# Binder design review: a two-helix minibinder on a STAS/SEC14 domain surface

The target is a bacterial STAS/SEC14 domain-containing protein. The surface the binder covers has a greasy centre with an acidic rim. Target residues L59, P62, W65, I91, L95 and I98 offer hydrophobic area, with H94 among them, while E58, D69, E97 and D101 bring negative charge. S60 and S90 add polar groups.

The binder is a 63-residue minibinder that meets this surface with two helices. On helix 1, R9 forms a salt bridge with the target's E58, I13 sits against L89, S17 hydrogen-bonds to S90, V20 rests on I91 and H94, and Y24 reaches E97. Helix 2 supplies H44 at D101, L47 and M51 on the I98 side, K48 paired with D69, and L52 on W65. Y55 spans L59 to L95 and hydrogen-bonds to S60, while K56 and V59 cover P62 and L58 touches L59.

Every structure and every binding effect described here was calculated; none was measured in a laboratory. Each variant below is compared with the reference, meaning the best design so far.

Target sequence: MLEHGSFSMEINAQTLIIRCYGAWNIQTVIRMCQEYKEHVNSISDSPWACLVDFTQWELSTPEMWEHIDELNEWGNANNQKFEAVVCSLSIQKHLMEISHDVLTNVDARFFDNLTQAYEWLDEVGVYQQ

Starting binder, the first reference: GEAEREARRERLIGEASKRVGEVYARYQEMIKKSSSPEEKKRLHAELKRIMLQIYKELVEATQ

In silico complex, binder last:
């Protein structure tokens, strides 16, 4: 089955930045979860953060949220300490809020825009500039 | 046409967002008032199921 939607990932200091685009099917979700762990393995021996950029993301297959639960449990157990989320739709925000229930070791926050998210991540010492 | 499809999609997203926001707010209030860890866990699971069902309906309606 072909992927629909896309994402990009990069590391800045101790922050994984995920930029999400369009509507995702399950194949895109599976590849994202795999690449997430691959990137984080380079920084996960110390406290790290994730910035989730949903400003250009639409929706996903509903099955994504089970995969997100597993990914969040992994991050919580592997030195994740911060998560910043920027949503364009309130339904995205509420679903992310409930997905964060498993993040007992993580300070997870929502911001109105990327500038505010970057400022916070810089303030807590995991993002440069 | 395309304008009608986009307007319908925006309306459906808005309606689903309103439903999810209302359910989320109601359940968060119940969870905050509960003193039982087991009740809190049950309420979280219930909220998640309801929100995911609303989300599933939205995805199906906008395909």
């Amino acid at each position: 089955m072909l992927e629909h939607g896309s994402f990009s990932m990069e590391i800045n200091a101790q922050t994984l930045i995920i930029r999400c685009y369009g509507a995702w099917n399950i194949q895109t979700v599976i590849r994202m979860c795999q690449e997430y762990k691959e990137h984080v393995n380079s920084i996960s021996d110390s406290p790290w953060a994730c910035l989730v950029d949903f400003t250009q993301w639409e929706l996903s297959t509903p099955e994504m949220w089970e995969h997100i639960d597993e990914l969040n449990e992994w991050g919580n157990a592997n030195n994740q300490k911060f998560e910043a989320v920027v949503c364009s739709l309130s339904i995205q925000k509420h679903l992310m809020e409930i997905s964060h229930d498993v993040l007992t070791n993580v300070d997870a926050r929502f911001f109105d825009n990327l500038t505010q998210a970057y400022e916070w991540l810089d303030e807590v010492g995991v993002y440069q500039q | 046409g395309e304008a009608e499809r986009e307007a319908r999609r925006e309306r459906l997203i808005g309606e689903a967002s309103k439903r999810v926001g209302e359910v989320y707010a109601r359940y968060q209030e119940m969870i905050k008032k509960s003193s039982s860890p087991e009740e809190k866990k049950r309420l979280h699971a219930e909220l998640k199921r309801i929100m995911l069902q609303i989300y599933k309906e939205l995805v199906e309606a906008t395909q």

## I13L

This mutation swaps one aliphatic side chain for another of the same size on helix 1. Next to the reference, the I13L variant is predicted to bind the target worse, so the reference stays. I13 lies against the target's L89; L13 leaves it and rests on L59 instead. The likely reason is shape: leucine branches differently from isoleucine and seems to suit the L89 side less well.

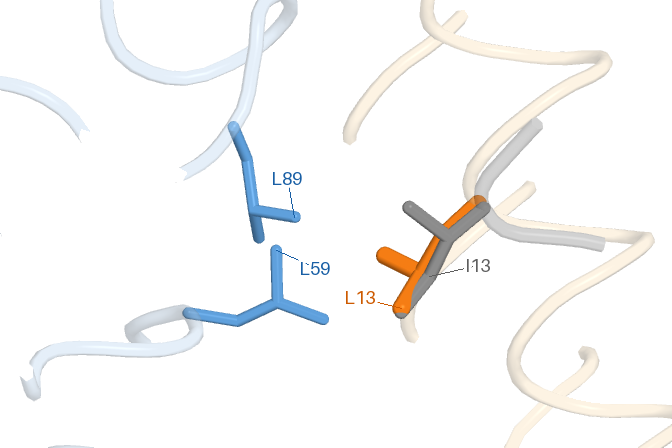
Close-up of I13L, with the old side chain in gray, the new one in orange and the target's L59 and L89 in blue. Each close-up shows one of several predicted models, with close polar atoms joined by dashes; a bond that most other predictions lack is treated as absent in the text.

## K56D

Here a long, positively charged side chain on helix 2 becomes a short, negative one. It is binding to the target that is assessed for the K56D variant, and the model expects it to be far weaker than the reference's; the reference is kept. Both K56 and D56 sit against the target's P62, so the contact itself survives. The reversed charge is a plausible cause, since this target surface is already rich in acidic residues.

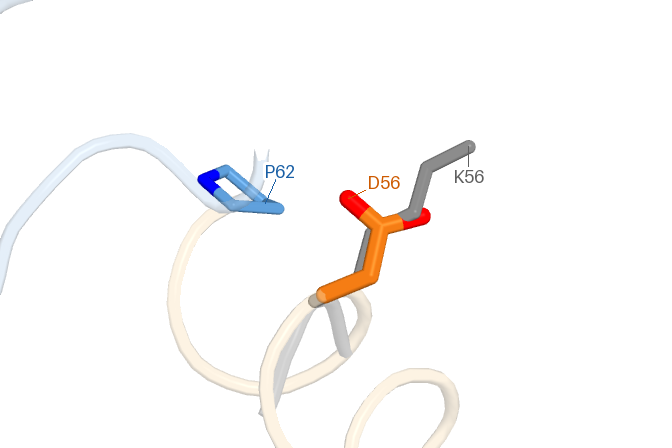
Close-up of K56D beside the target's P62.

## V59I

This mutation adds one carbon to an aliphatic side chain near the end of helix 2. Predicted binding with V59I improves, and the variant becomes the new reference. V59 touches only the target's P62, whereas I59 covers both P62 and L59. The extra hydrophobic reach probably helps. Not everything moves in its favor: R9 trades its salt bridge with E58 for a hydrogen bond to that residue's backbone, and S17 loses its hydrogen bond to S90.

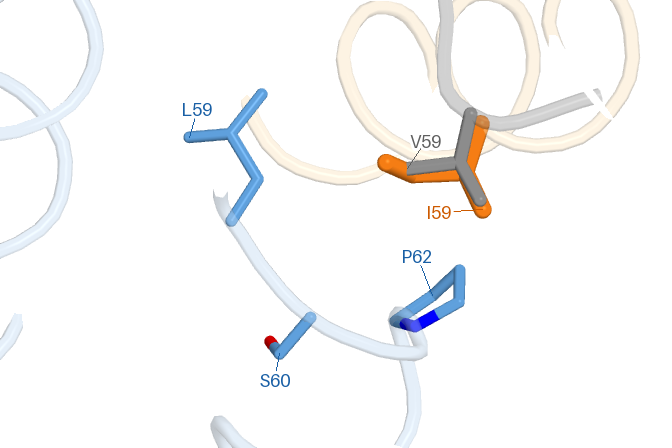
Close-up of V59I with the target's L59, S60 and P62.

## K56F

Position 56 now changes from lysine to a large, uncharged aromatic. The interaction made by the K56F variant is predicted to lose a great deal of strength against the reference, which therefore stands. F56 keeps the contact with the target's P62 and adds T61, and R9 regains its salt bridge with E58. More contact does not translate into better predicted binding here. Loss of the lysine's positive charge, shared with K56D, may be what matters.

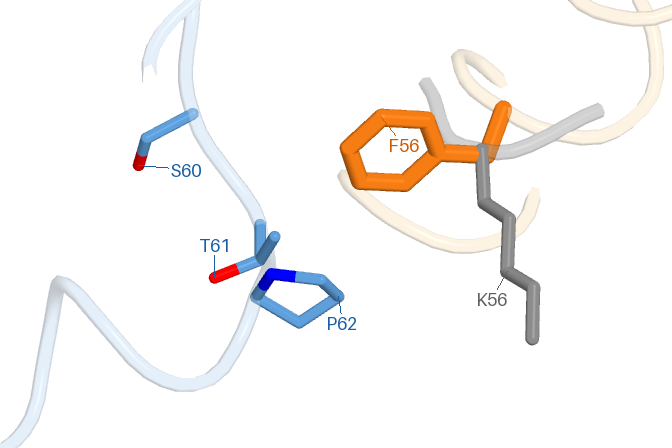
Close-up of K56F, the old binder laid onto the new pose, with the target's S60, T61 and P62.

## S17E/L47A/M51L

Three mutations come together: a small polar residue becomes a longer, acidic one on helix 1, and two hydrophobic side chains on helix 2 are altered. Next to the reference, this variant is predicted to bind the target worse, and it is not carried forward. E17 gains hydrogen bonds to the target's S90 and to the backbone of S90 and I91, where S17 made only slight contact. Against that, A47 all but loses I98, and L51 keeps I98 but gives up H94. The lost hydrophobic contact may outweigh the new polar ones, though the three effects cannot be separated here.

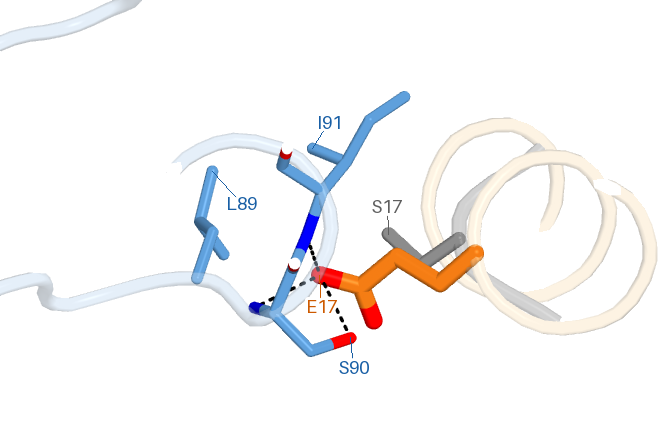
Close-up of S17E with the target's L89, S90 and I91.

## K48Y

This mutation replaces a charged lysine in the middle of helix 2 with a bulky aromatic. It is again binding to the target that is assessed, and for K48Y it is computed to be far weaker than for the reference, which remains in place. K48 forms a salt bridge with the target's D69 and lies along I98. For Y48 the model does not settle on a reliable placement, so no new contacts can be read. Tyrosine cannot replace the lysine's positive charge, which probably contributes.

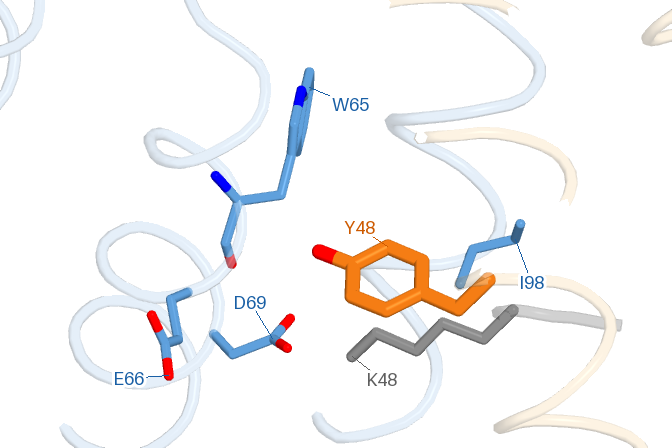
Close-up of K48Y with the target's W65, E66, D69 and I98.

## V20I/Y24H/L47A

Two mutations on helix 1 enlarge an aliphatic residue and exchange one aromatic for a smaller one; a third trims a leucine on helix 2. Predicted binding with V20I/Y24H/L47A holds at about the same level, and the reference is retained. I20 still covers the target's I91 and H94, and H24 still lies against E97. A47 loses its steady contact with I98, while K48 picks up a salt bridge with D101. Gains and losses may roughly cancel, but the combination hides each mutation's share.

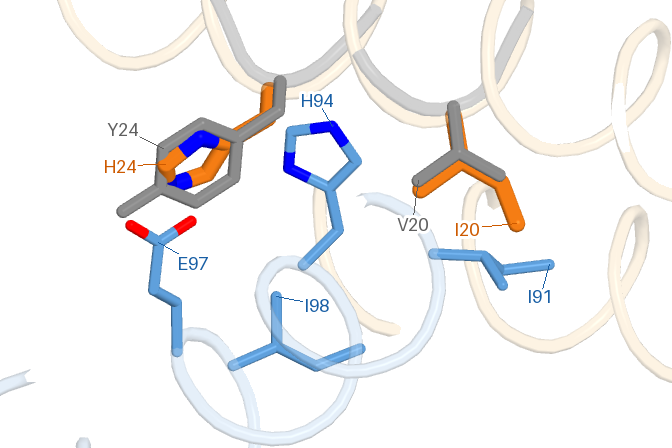
Close-up of V20I and Y24H with the target's I91, H94, E97 and I98.

## S17E

The serine-to-glutamate change on helix 1 now stands alone. The interaction made by the S17E variant is predicted to lose much of its strength against the reference, so the mutation is not kept. E17 again forms hydrogen bonds to the target's S90 and to the backbone of S90 and I91. Elsewhere, R9 drops its hydrogen bond to the backbone of E58, I13 leaves L59 and Y55 leaves W65. Adding a negative charge opposite an acidic surface may carry a cost that the new hydrogen bonds do not repay.

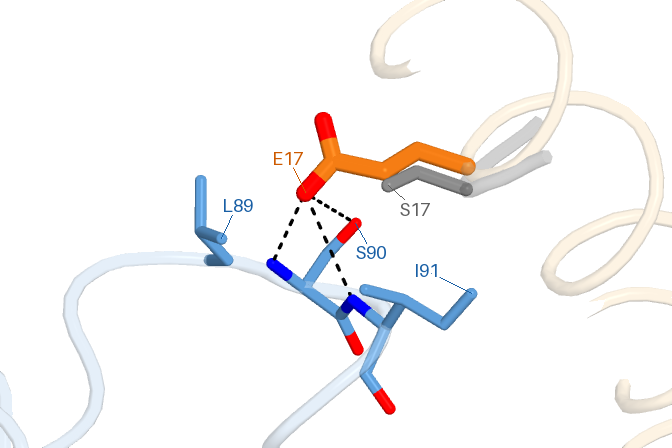
Close-up of S17E as a single mutation, with the target's L89, S90 and I91.

## E38D

This mutation shortens an acidic side chain near the start of helix 2 and leaves its charge unchanged. Next to the reference, the E38D variant is predicted to bind the target about equally well, and the reference does not change. Neither E38 nor D38 has a steady contact with the target. A conservative change away from the interface would be expected to matter little.

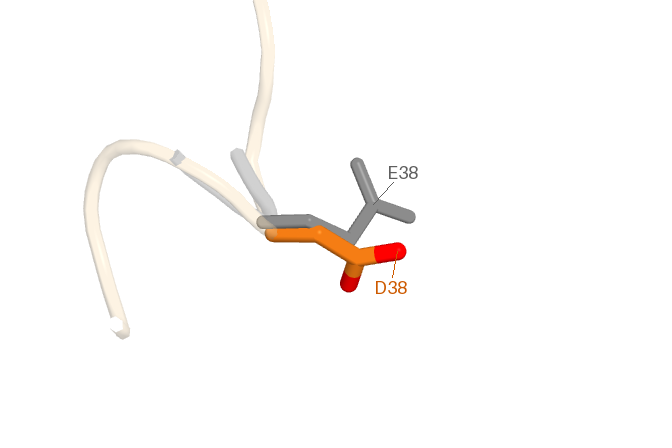
Close-up of E38D, where no target residue lies close enough to be drawn.

## S17E/E38D/L52R

S17E and E38D now appear together with L52R, which puts a long, positively charged side chain in place of a leucine on helix 2. Binding to the target is assessed for the three together, and it is predicted to be stronger than the reference's; this variant becomes the new reference. R52 stays against the target's W65, as L52 did, and adds a salt bridge with D69 and a hydrogen bond to S99. E17 makes its hydrogen bonds at S90 and I91, and K48 gains a salt bridge with D101. The added positive charge may offset the cost of E17, but L52R has not been tried alone, so the credit stays with the combination.

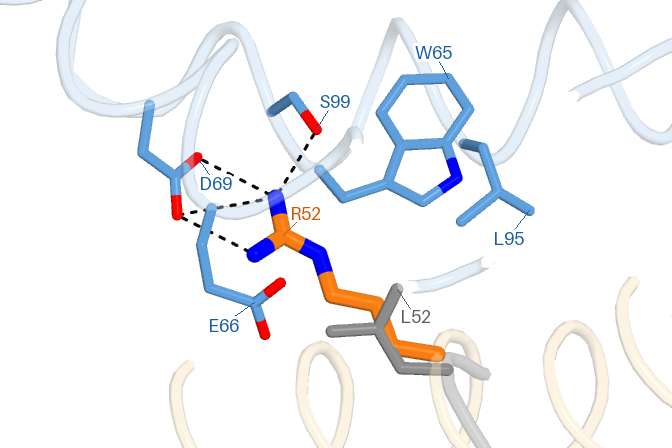
Close-up of L52R with the target's W65, E66, D69, L95 and S99.

## L58Y

A leucine on helix 2 becomes a larger, partly polar aromatic. Predicted binding with L58Y worsens, and the reference stays. Y58 rests more firmly on the target's L59, which L58 only grazes. In exchange, I59 loses its contact with L59, R9 its hydrogen bond to the backbone of E58, and H44 its hydrogen bond to D101. The bulkier ring probably crowds its neighbor at L59.

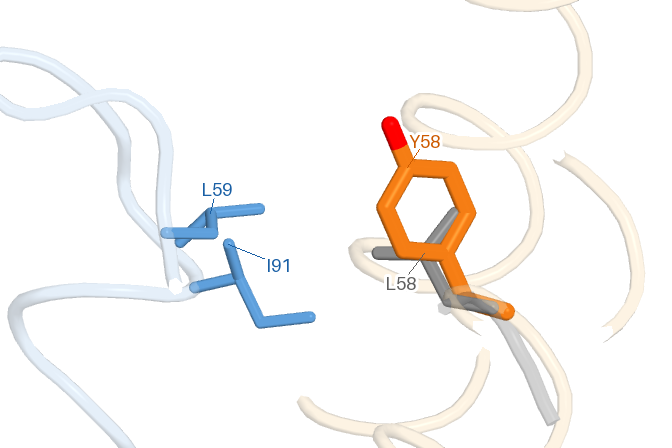
Close-up of L58Y with the target's L59 and I91.

## L47V/M51T/K56W

Three helix 2 positions change: two hydrophobic side chains get smaller, and lysine 56 becomes a large aromatic. The interaction made by this variant is predicted to be far weaker than the reference's, and none of the three is carried forward. V47 loses the target's I98, T51 loses H94 and hardly meets I98, and W56 stays on P62. The whole binder shifts, and E17 exchanges its hydrogen bonds at S90 for one to H94. Reduced hydrophobic cover near I98 is a plausible contributor, though the mutations are not separable.

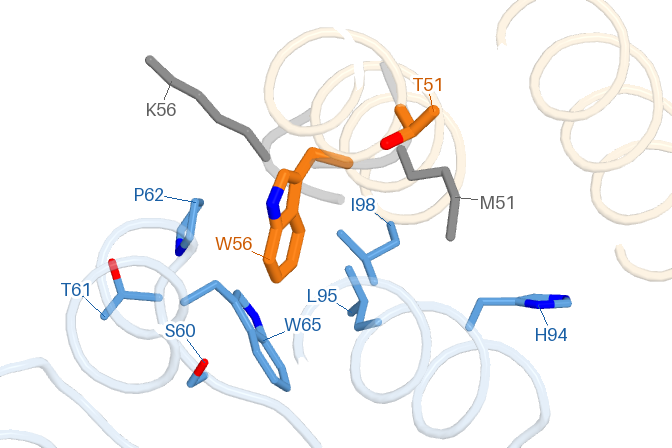
Close-up of K56W and M51T with the target's S60, T61, P62, W65, H94, L95 and I98.

## K48A

This mutation cuts lysine 48 back to a single small methyl group. Next to the reference, the K48A variant is predicted to bind the target much worse, and the reference is unchanged. K48 holds salt bridges with the target's D69 and D101; A48 keeps only the contact with I98. Losing the charge pairing is the likeliest explanation.

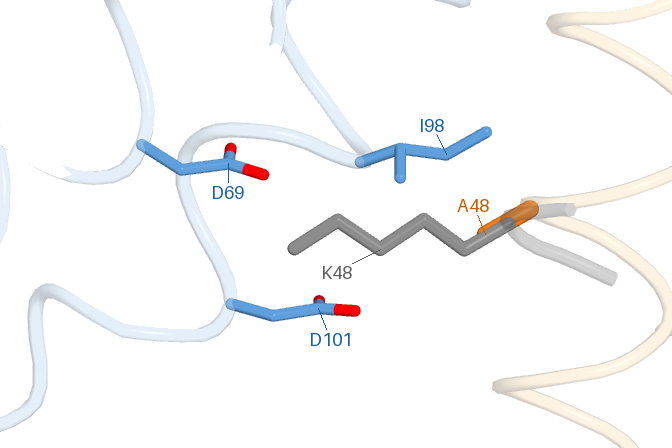
Close-up of K48A with the target's D69, I98 and D101.

## E17Y/V20F/Y55Q

Two helix 1 residues become aromatic, and the tyrosine at position 55 of helix 2 becomes a polar, non-aromatic glutamine. Judged on binding to the target, this variant is expected to be far weaker than the reference, which is kept. The reference's Y55 covers L59, P62, W65, I91 and L95 and hydrogen-bonds to S60. No dependable placement emerges for the new side chains. Loss of that broad aromatic contact may weigh heavily, but the trial cannot assign blame.

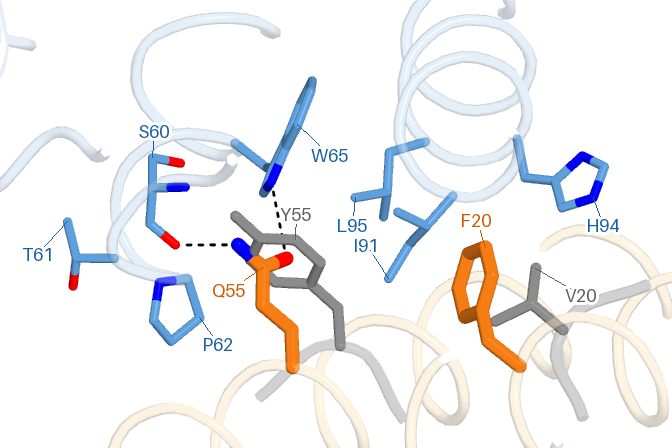
Close-up of Y55Q and V20F with the target's S60, T61, P62, W65, I91, H94 and L95.

## K48F

Lysine 48 is replaced by a purely hydrophobic aromatic. Predicted binding with K48F worsens greatly, and the reference remains. The salt bridges with the target's D69 and D101 have no possible counterpart in F48, whose position the model leaves uncertain. An uncharged ring beside two acids is a poor chemical match.

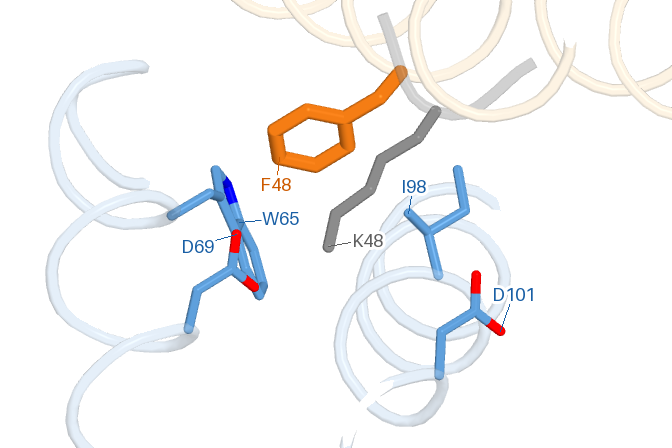
Close-up of K48F with the target's W65, D69, I98 and D101.

## V20A/L47Q/K48Q

One mutation shrinks an aliphatic residue on helix 1, and two place neutral, polar glutamines on helix 2. The interaction made by this variant is predicted to lose much of its strength against the reference, and the reference stands. Before the change, V20 touches the target's H94, L47 touches I98, and K48 pairs with D69 and D101. The new contacts cannot be read with confidence. Glutamine is polar but uncharged, so the lost salt bridges may again contribute, alongside the lost hydrophobic surface.

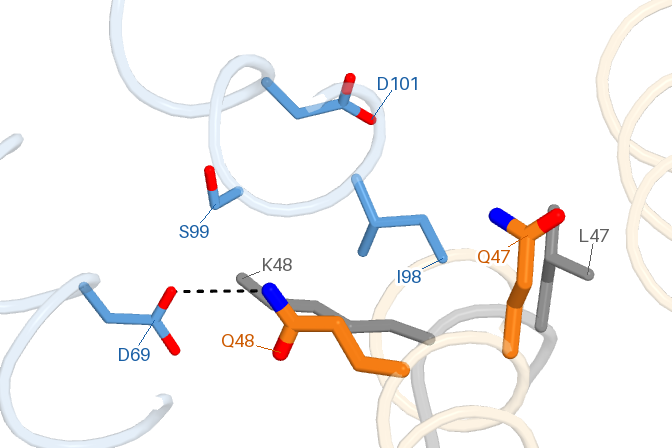
Close-up of K48Q and L47Q with the target's D69, I98, S99 and D101.

## The final design

The best design is the S17E/E38D/L52R variant built on V59I. It is predicted to bind far better than the starting binder, and its modelled interface is confident.

Final binder: GEAEREARRERLIGEAEKRVGEVYARYQEMIKKSSSPDEKKRLHAELKRIMRQIYKELIEATQ

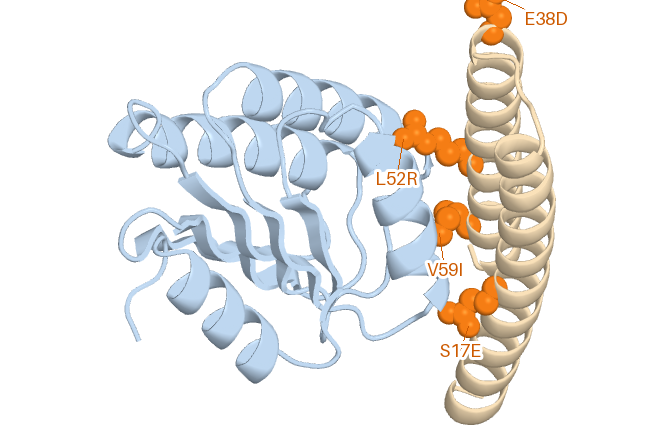
The whole final complex, with the target in pale blue, the binder in pale orange and the side chains that differ from the start as orange spheres.

## What this target wants from a binder

The predictions favor a positive charge at position 48, facing the target's D69 and D101. Tyrosine, alanine and phenylalanine each fare far worse there alone, and glutamine does so in company. They also favor lysine at 56: aspartate and phenylalanine both fail badly in the model, as does a combination containing tryptophan. Contact with P62 is therefore not enough at that position, and the contacts do not fully show why.

Near L59 and P62, isoleucine at 59 is preferred to valine, while tyrosine at 58 is disfavored. Isoleucine at 13 is preferred to leucine. The broad contact of Y55 and the hydrophobic cover from L47 and M51 look worth keeping, but changes there were tried only in combinations, one of which, containing L47A, held its predicted binding.

Glutamate at 17 depends on its setting: it is predicted to be costly alone, yet it belongs to the best design alongside R52. Arginine at 52 looks well matched to D69, though its own effect is unproven. Position 38 tolerates glutamate or aspartate. Overall, the predictions favor greasy side chains over the centre and positive charge toward the acidic rim, and they caution against judging a mutation by the contacts it adds.